Designing a nanobody against deoxyribonuclease-2-beta

Target, deoxyribonuclease-2-beta from Amniota (possibly a single domain): MPQLCARSRSSEIPSRHFTTLQSAQGQNFLHFAKSDFFLDDIFAAWMAQRLKTHLLTETWQRKRQELPSNCSLPYHVYNIKAIKISRQSYFSSYQDHAKWCISQKGTKNHWTCIGDLNRSPYQAFRSGGFICTQNRHIYHAFQGLVLYYENCSSGW

Starting nanobody, numbered sequentially along the chain: QVQLQESGGGLEQPGGSLRLSCATSGVSITDLDMGWYRQAPGKQRELVATFLAGIIELYADFVEGRFTISRDNAKNTVYLQMNGLRPEDTAVYYCHASEFSPSGVLERDYWGQGTQVTVSS

Folding the sequences together gives this model.
């Protein structure tokens, strides 16, 4: 058995791990963690479905290395394409190395997740994860950054 | 064998209140994502409220603060307190549970038989 296969068998049961974390003040957070053996889009295949909400994702998008917005599952994932710094200035997601997502506007659950994975095919082979909160103030701060996002009907 | 038994449905006037109960056997409710879905005639079943990871409350937007999910671990029972009832809340309400593996993979879904809630003027 190859060393990689042997390592996989000994630790393979948890290709992903979902836990609740608490702050010192008792506020609950969710932690989504994946190993490099979870070979799928963490946003579409897991986070959106487990949180039961559509997600808008802002991650570094490279041409030819990006996943399109995905509406093939009950809870959709949309790519943010630009964020606004002020009323007259913005940042293209191609220039932004941040990695976050929020629940779609109009829901009362107000999810914000921050992590270390881009939404790309290459990142499927990387360990990482996201920490999520329902703090309304954090949600509104991030929601205010969204200039526009890629809808699934855009032809991707 | 996991079993979910709903009760507490009935007929109510607009603005009234009902409390739904879901008595659970065969597993501890603290090990499940548990909550409530509803289905009106001709419509798809939709989330009303649920506990996520056994502790975090999620509510559908249409709830608008009128419903509260709660639980009693000693009775192994989950509740839905429904206040400010409206005619559009008329539906069959289903208790639902999801059982996840330690690695966070969905193992099973469980559904109760449903309890009818009717809100009429």
């Amino acid at each position: 058995m190859p060393q990689l296969c042997a390592r996989s068998r000994s630790s393979e049961i948890p290709s992903r791990h979902f836990t609740t974390l608490q702050s010192a003040q008792g506020q609950n957070f969710l932690h989504f963690a994946k190993s490099d053996f979870f070979l799928d889009d963490i946003f579409a295949a897991w986070m959106a479905q487990r949180l039961k909400t559509h997600l808008l994702t802002e991650t570094w998008q490279r041409k030819r290395q990006e996943l399109p917005s995905n509406c093939s599952l009950p809870y959709h994932v949309y790519n943010i394409k630009a964020i606004k710094i002020s009323r007259q200035s913005y940042f293209s997601s191609y220039q932004d190395h941040a990695k976050w997502c929020i629940s779609q506007k109009g829901t009362k659950n107000h999810w914000t997740c921050i992590g270390d994975l881009n939404r790309s095919p290459y990142q499927a082979f990387r360990s990482g994860g996201f920490i999520c909160t329902q703090n309304r103030h954090i949600y509104h701060a991030f929601q205010g950054l969204v200039l526009y996002y890629e809808n699934c009907s855009s032809g991707w | 064998q996991v079993q979910l038994q709903e009760s507490g449905g009935g007929l109510e006037q607009p603005g009234g209140s009902l409390r739904l109960s879901c008595a659970t056997s065969g597993v501890s409710i603290t090990d499940l994502d548990m909550g409530w879905y509803r289905q009106a005639p001709g419509k798809q079943r939709e989330l009303v409220a649920t506990f996520l990871a056994g502790i975090i409350e999620l509510y559908a937007d249409f709830v608008e603060g009128r419903f509260t999910i709660s639980r009693d671990n000693a009775k192994n029972t989950v509740y839905l307190q429904m206040n400010g009832l409206r005619p559009e809340d008329t539906a069959v309400y289903y208790c639902h549970a999801s059982e996840f593996s330690p690695s966070g993979v969905l193992e099973r879904d469980y559904w109760g038989q449903g309890t009818q809630v009717t809100v009429s003027s």

All structures and mutational effects described here are computer predictions, not measurements.

Step 1. I56V+L58F changes two CDR2 residues of the binder. I56 rests against target N28, L30 and W111, and L58 against target N109 and W111. The variant's predicted interaction is far weaker than that of the baseline, the best design so far. No reliable pose emerges, so neither the smaller valine nor the bulkier phenylalanine can be singled out.

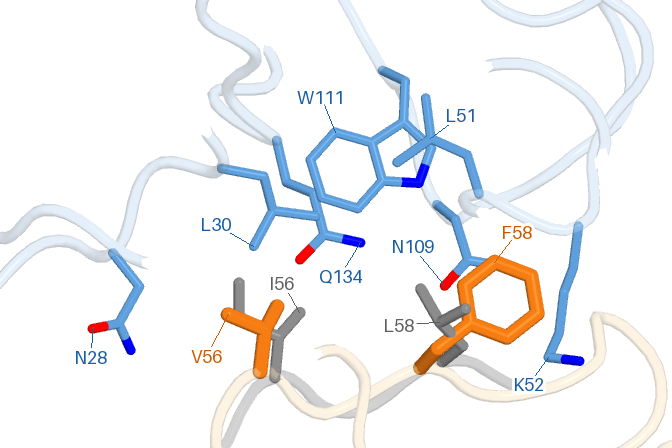
I56V+L58F near target N28, L30, N109 and W111, with old side chains gray, new ones orange and target residues blue. Throughout, dashed lines are the polar contacts of just the one model drawn; the text follows the consensus of the predictions, so the two can differ.

Step 2. In Y59L+G104K, binder Y59 starts with a backbone hydrogen bond to target N109, while G104 in CDR3 grazes target R16 and W46. Binding is expected to diminish. The placement is uncertain, though a lysine near the positive target R16 could be unfavorable.

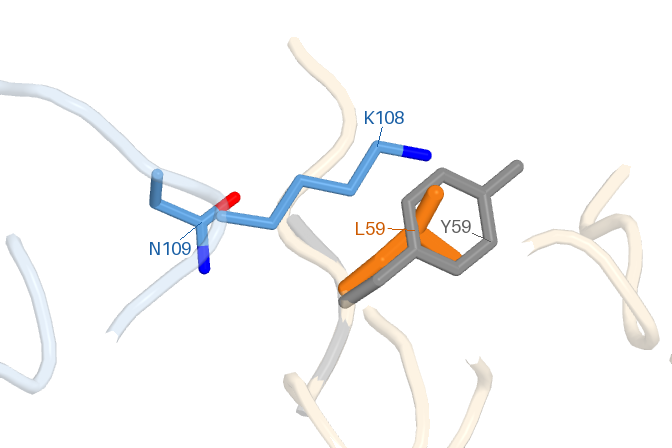
Y59L beside target K108 and N109.

Step 3. F100L+V105I alters CDR3, where binder F100 lies against target R50 and V105 brushes target R16. Predicted engagement wanes. Both mutations preserve hydrophobic character, and without a trustworthy pose the loss goes unexplained.

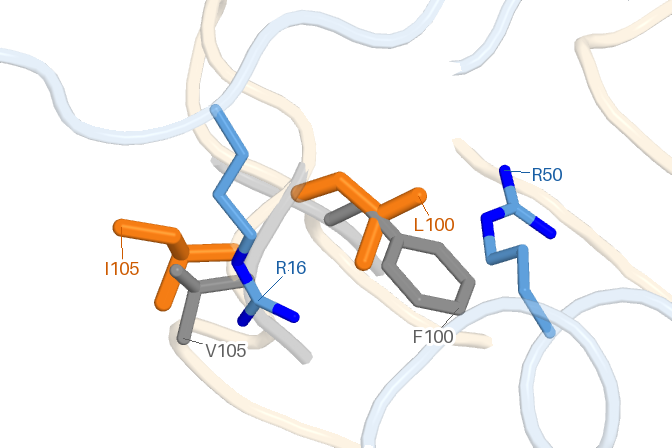
F100L+V105I with target R16 and R50.

Step 4. M34I+L58V pairs binder M34 in CDR1, which has no stable target contact, with L58, which leans on target N109 and W111. Predicted binding increases, and both mutations enter the baseline. I34 makes no stable contact either, and V58 only skims target L51, N109, W111 and Q134. Binder L47 now meets target K52, and E57 gains a backbone hydrogen bond to target Q134, although binder L52 loses target L30 and R50. A shorter residue 58 may let CDR2 settle differently, but I34 could contribute from within the fold.

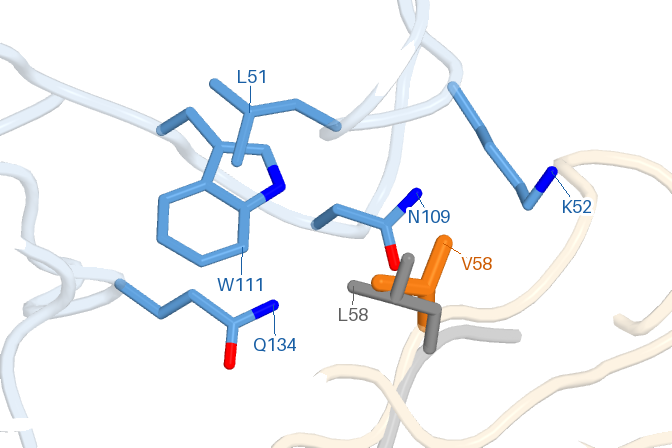
L58V among target L51, K52, N109, W111 and Q134.

Step 5. I55V+F100D replaces binder I55, which contacts target T20 and N28, and F100, the partner of target R50. The modelled interaction is weaker than the baseline's. V55 keeps only T20, while D100 forms salt bridges with target R16 and R50. These may not repay the lost packing and the cost of stripping water from charged groups.

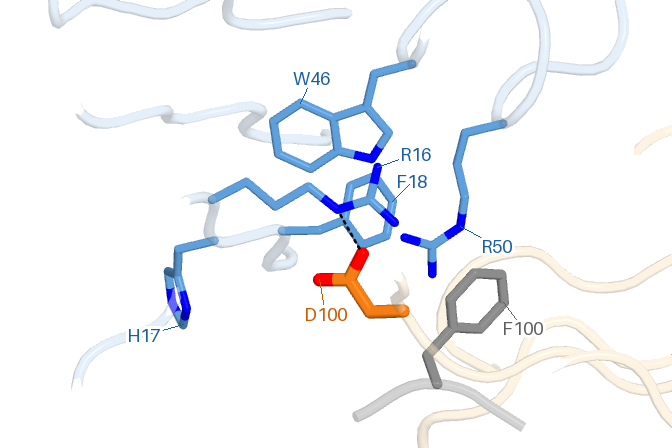
F100D near target R16, W46 and R50.

Step 6. A53D+S103R changes binder A53, in light contact with target F18, T20 and R50, and S103, which sits against target P14. The model expects diminished binding. D53 hydrogen-bonds to T20 and R103 retains P14, so the contacts offer no clear cause.

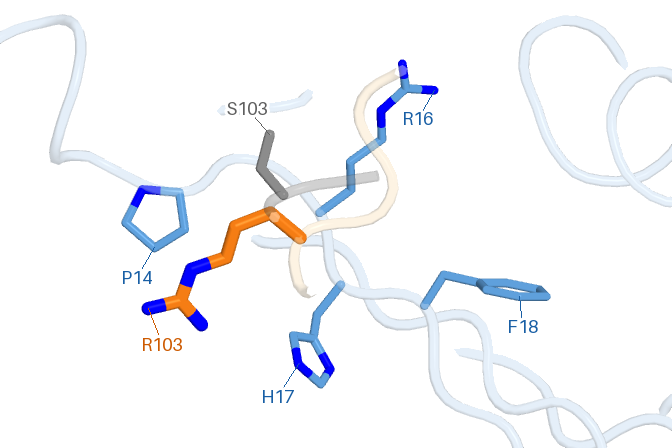
S103R beside target P14, R16, H17 and F18.

Step 7. A53E+I55K puts charges at binder A53, close to target F18, T20 and R50, and at I55, which covers target T20 and N28. Computed engagement falls. E53 meets F18 and forms a salt bridge with R50, but K55 hardly reaches T20 or N28. As in step 5, lost packing at 55 may outweigh a new ion pair.

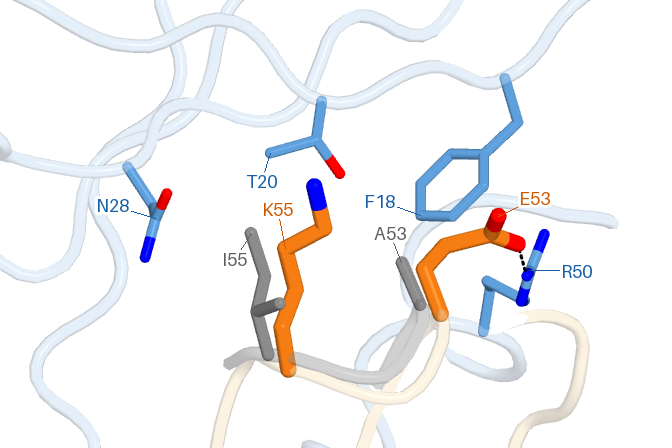
A53E+I55K with target F18, T20, N28 and R50.

Step 8. L52N+S103K replaces binder L52, which touches target L51, and S103, which touches target P14. The prediction is a large decrease in binding. No dependable pose results. Asparagine may suit the hydrophobic L51 poorly, or lysine may be unwelcome near target R16.

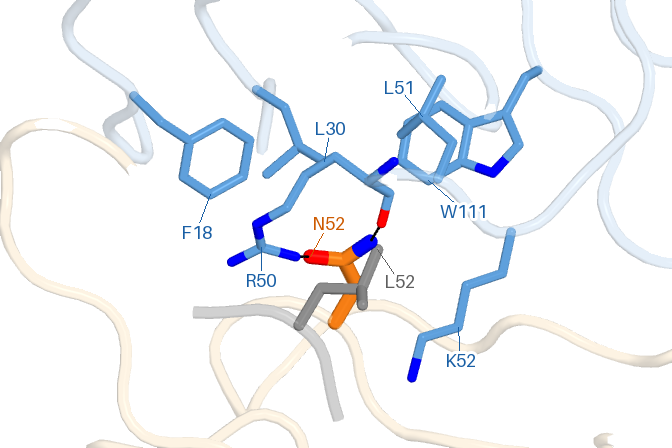
L52N near target L30, R50, L51 and K52.

Step 9. G104V adds a side chain where the binder's glycine grazes target R16 and W46. The interaction is predicted to be weaker than the baseline's. V104 has no stable target contact. Glycine allows backbone angles that are difficult for other residues, and this loop may need them.

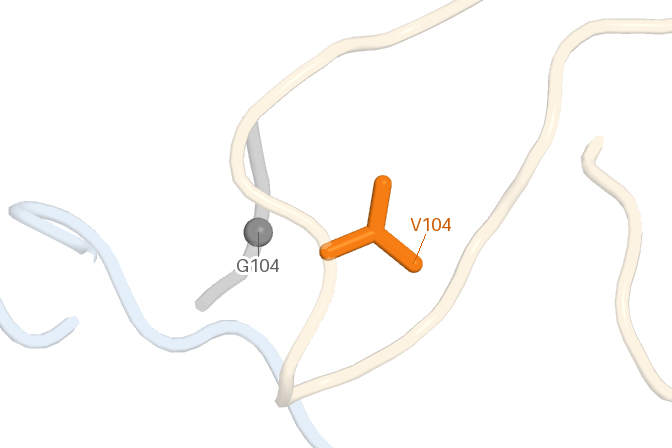
G104V, with the old binder laid onto the new pose and no target residue close enough to draw.

Step 10. F100Q exchanges the binder ring lying against target R50 for a neutral amide. Expected binding is essentially unaltered, and the baseline keeps F100. Q100 also rests on R50, which suggests that this contact does not require an aromatic ring.

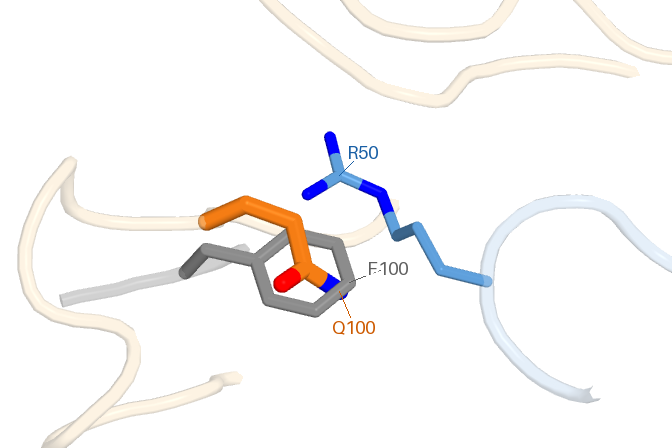
F100Q against target R50.

Step 11. L52I+L106E changes binder L52, in contact with target L51, and L106 in CDR3, which has no lasting target contact. Predicted engagement intensifies, and both mutations are carried forward. I52 reaches target R50 as well as L51. Binder V58 picks up target K52, while binder T50 loses it. Isoleucine's earlier branch may fit this spot better. E106 makes no lasting contact, but its charge could complement this arginine- and lysine-rich site.

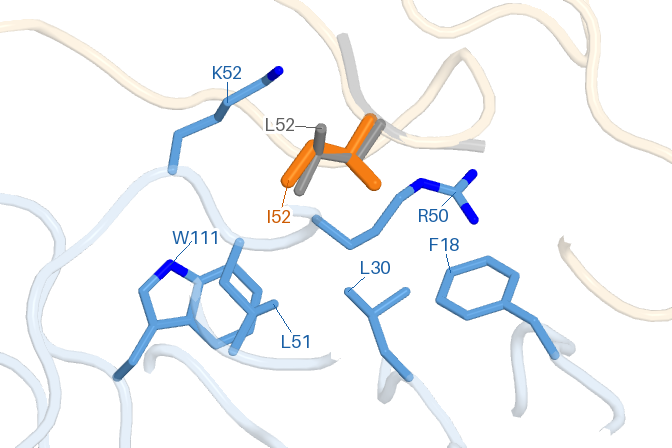
L52I near target L30, R50, L51 and K52.

Step 12. In E57S+V58L, binder E57 begins with a backbone hydrogen bond to target Q134, and V58 lies against target K52. Computed binding decreases sharply. S57 only brushes target N109 and Q134, while L58 spreads across target L51, K52, N109 and W111. Binder T50 regains target K52 and A53 meets target F18, but I52 loses target R50. Despite its wider contacts, leucine may shift CDR2 unfavorably, and the lost hydrogen bond could also matter.

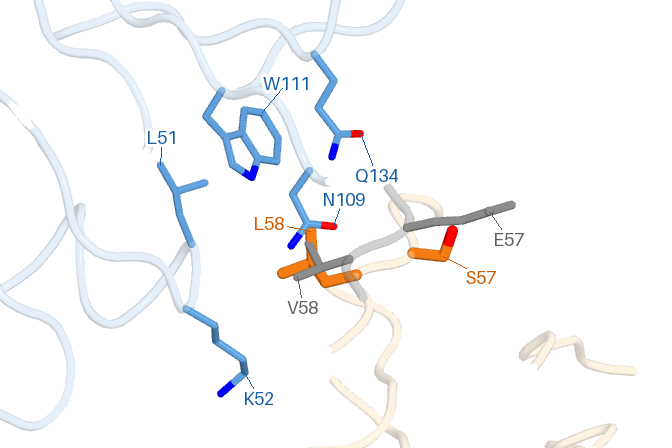
E57S+V58L with target K52, N109, W111 and Q134.

Step 13. I56M changes the binder residue resting on target N28, L30 and W111. The modelled interaction is stronger than the baseline's, and M56 is kept. It holds those partners and adds target F29 and Q134. Binder A53 gains contact with target F18, V58 with target W111, and P102 forms a backbone-to-backbone hydrogen bond with target F18. This lone mutation earns the credit, probably because the longer, flexible methionine fills the patch better.

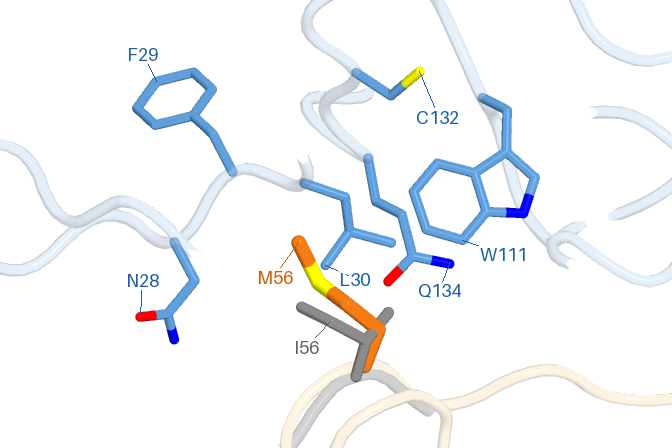
I56M among target N28, F29, L30, W111 and Q134.

Step 14. I52V+Y59V shortens binder I52, which contacts target R50 and L51, and Y59, which has a backbone hydrogen bond to target N109. Binding is expected to diminish. V59 preserves that bond, but V52 only grazes target L30 and R50. Binder V58 loses its packing on target N109, and P102 and S103 lose backbone hydrogen bonds to target F18 and R16, respectively. Valine may underfill position 52, though losing the tyrosine could contribute.

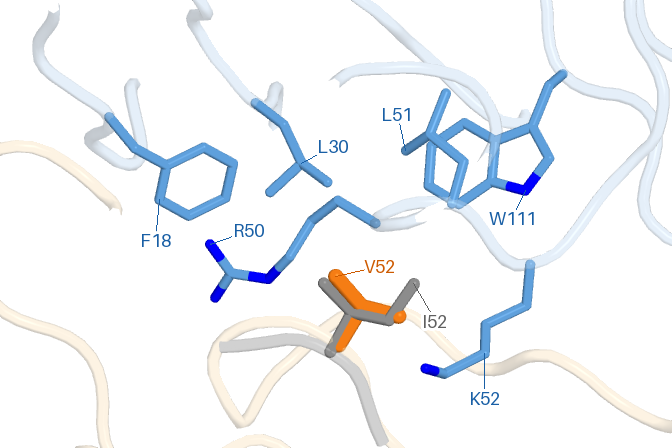
I52V near target L30, R50 and L51.

Step 15. V58L+V105I enlarges binder V58, seated against target K52, N109 and W111, and V105, which brushes target R16. Predicted engagement drops steeply. L58 loses W111, while I105 still just brushes R16. Together with steps 1, 4 and 12, this suggests that 58 prefers a small side chain, although it is never mutated alone.

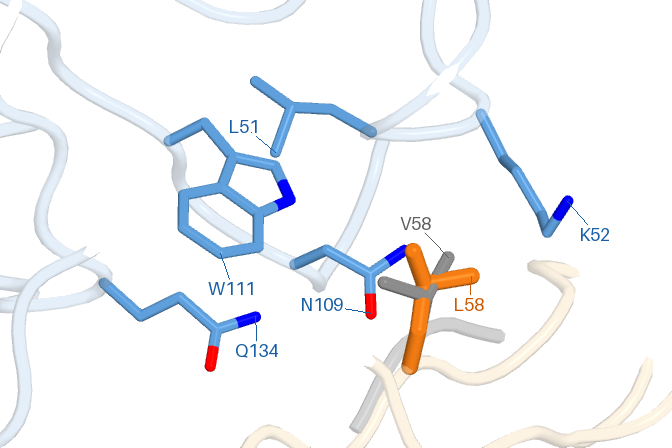
V58L beside target K52, N109 and W111.

Step 16. S103N+V105G changes binder S103, which touches target P14 and makes a backbone hydrogen bond to target R16, and V105, lightly touching R16. The forecast is a decrease in binding. N103 keeps P14 but trades the R16 bond for a hydrogen bond to target H17. G105 has no stable contact, and binder G104 loses its own backbone bond to R16, suggesting a displaced loop.

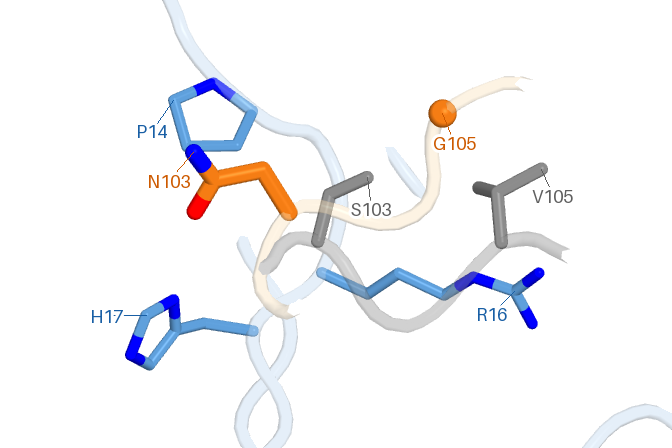
S103N+V105G with target P14, R16 and H17.

Step 17. G104I replaces the binder glycine that now makes a backbone hydrogen bond to target R16. The predicted interaction is weaker than the baseline's. I104 has no stable contact. Binder F100 gains target F18, but P102 loses its backbone bonds to target H17 and F18, and M56 loses target F29. As in step 9, a branched side chain probably distorts the loop.

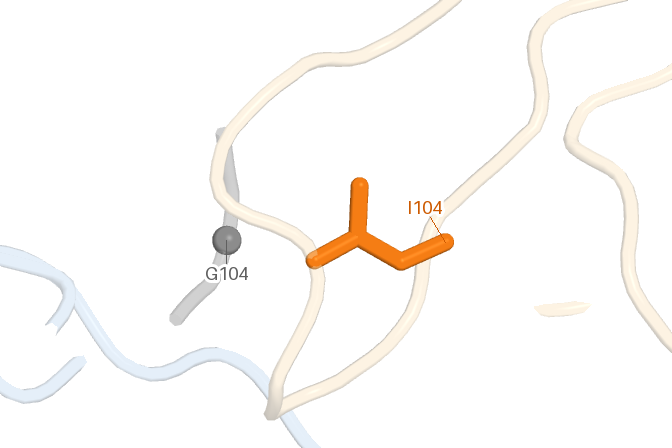
G104I, with the old binder laid onto the new pose and no target residue near enough to show.

The best design comes from step 13 and carries M34I+L52I+I56M+L58V+L106E. It has a confidently modelled interface and is predicted to bind far better than the starting nanobody.

Final sequence: QVQLQESGGGLEQPGGSLRLSCATSGVSITDLDIGWYRQAPGKQRELVATFIAGIMEVYADFVEGRFTISRDNAKNTVYLQMNGLRPEDTAVYYCHASEFSPSGVEERDYWGQGTQVTVSS

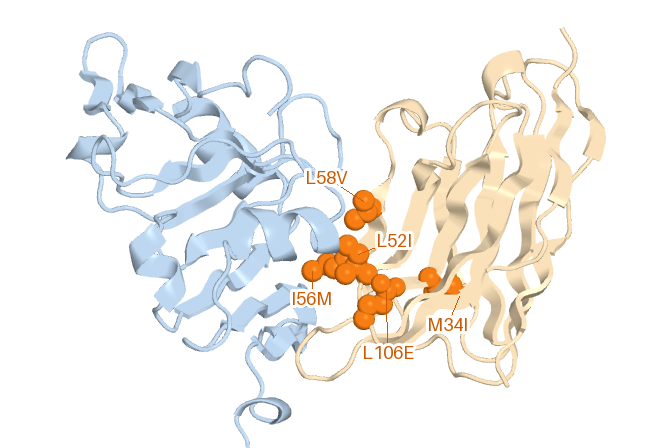
The final complex, with the target pale blue, the binder pale orange and side chains that differ from the start as orange spheres.

Against this target, the predictions favor a closely fitted, largely hydrophobic CDR2. The clearest preference is for methionine at binder 56, covering target N28, F29, L30, W111 and Q134. Paired mutations suggest isoleucine at 52 against target R50 and L51, isoleucine at 55 against target T20 and N28, and valine at 58 against target K52, N109 and W111. Binder E57 and Y59 add backbone hydrogen bonds to target Q134 and N109, and binder D33 forms a salt bridge with target R50.

In CDR3, the predictions favor keeping P102, S103 and especially G104, which make backbone hydrogen bonds along target R16, H17 and F18. Binder 100 accepts phenylalanine or glutamine against target R50. They disfavor branched residues at 104 and, less certainly, larger residues at 58 or 103, smaller or polar ones at 52, acidic ones at 53, and new salt bridges that come at the expense of packing.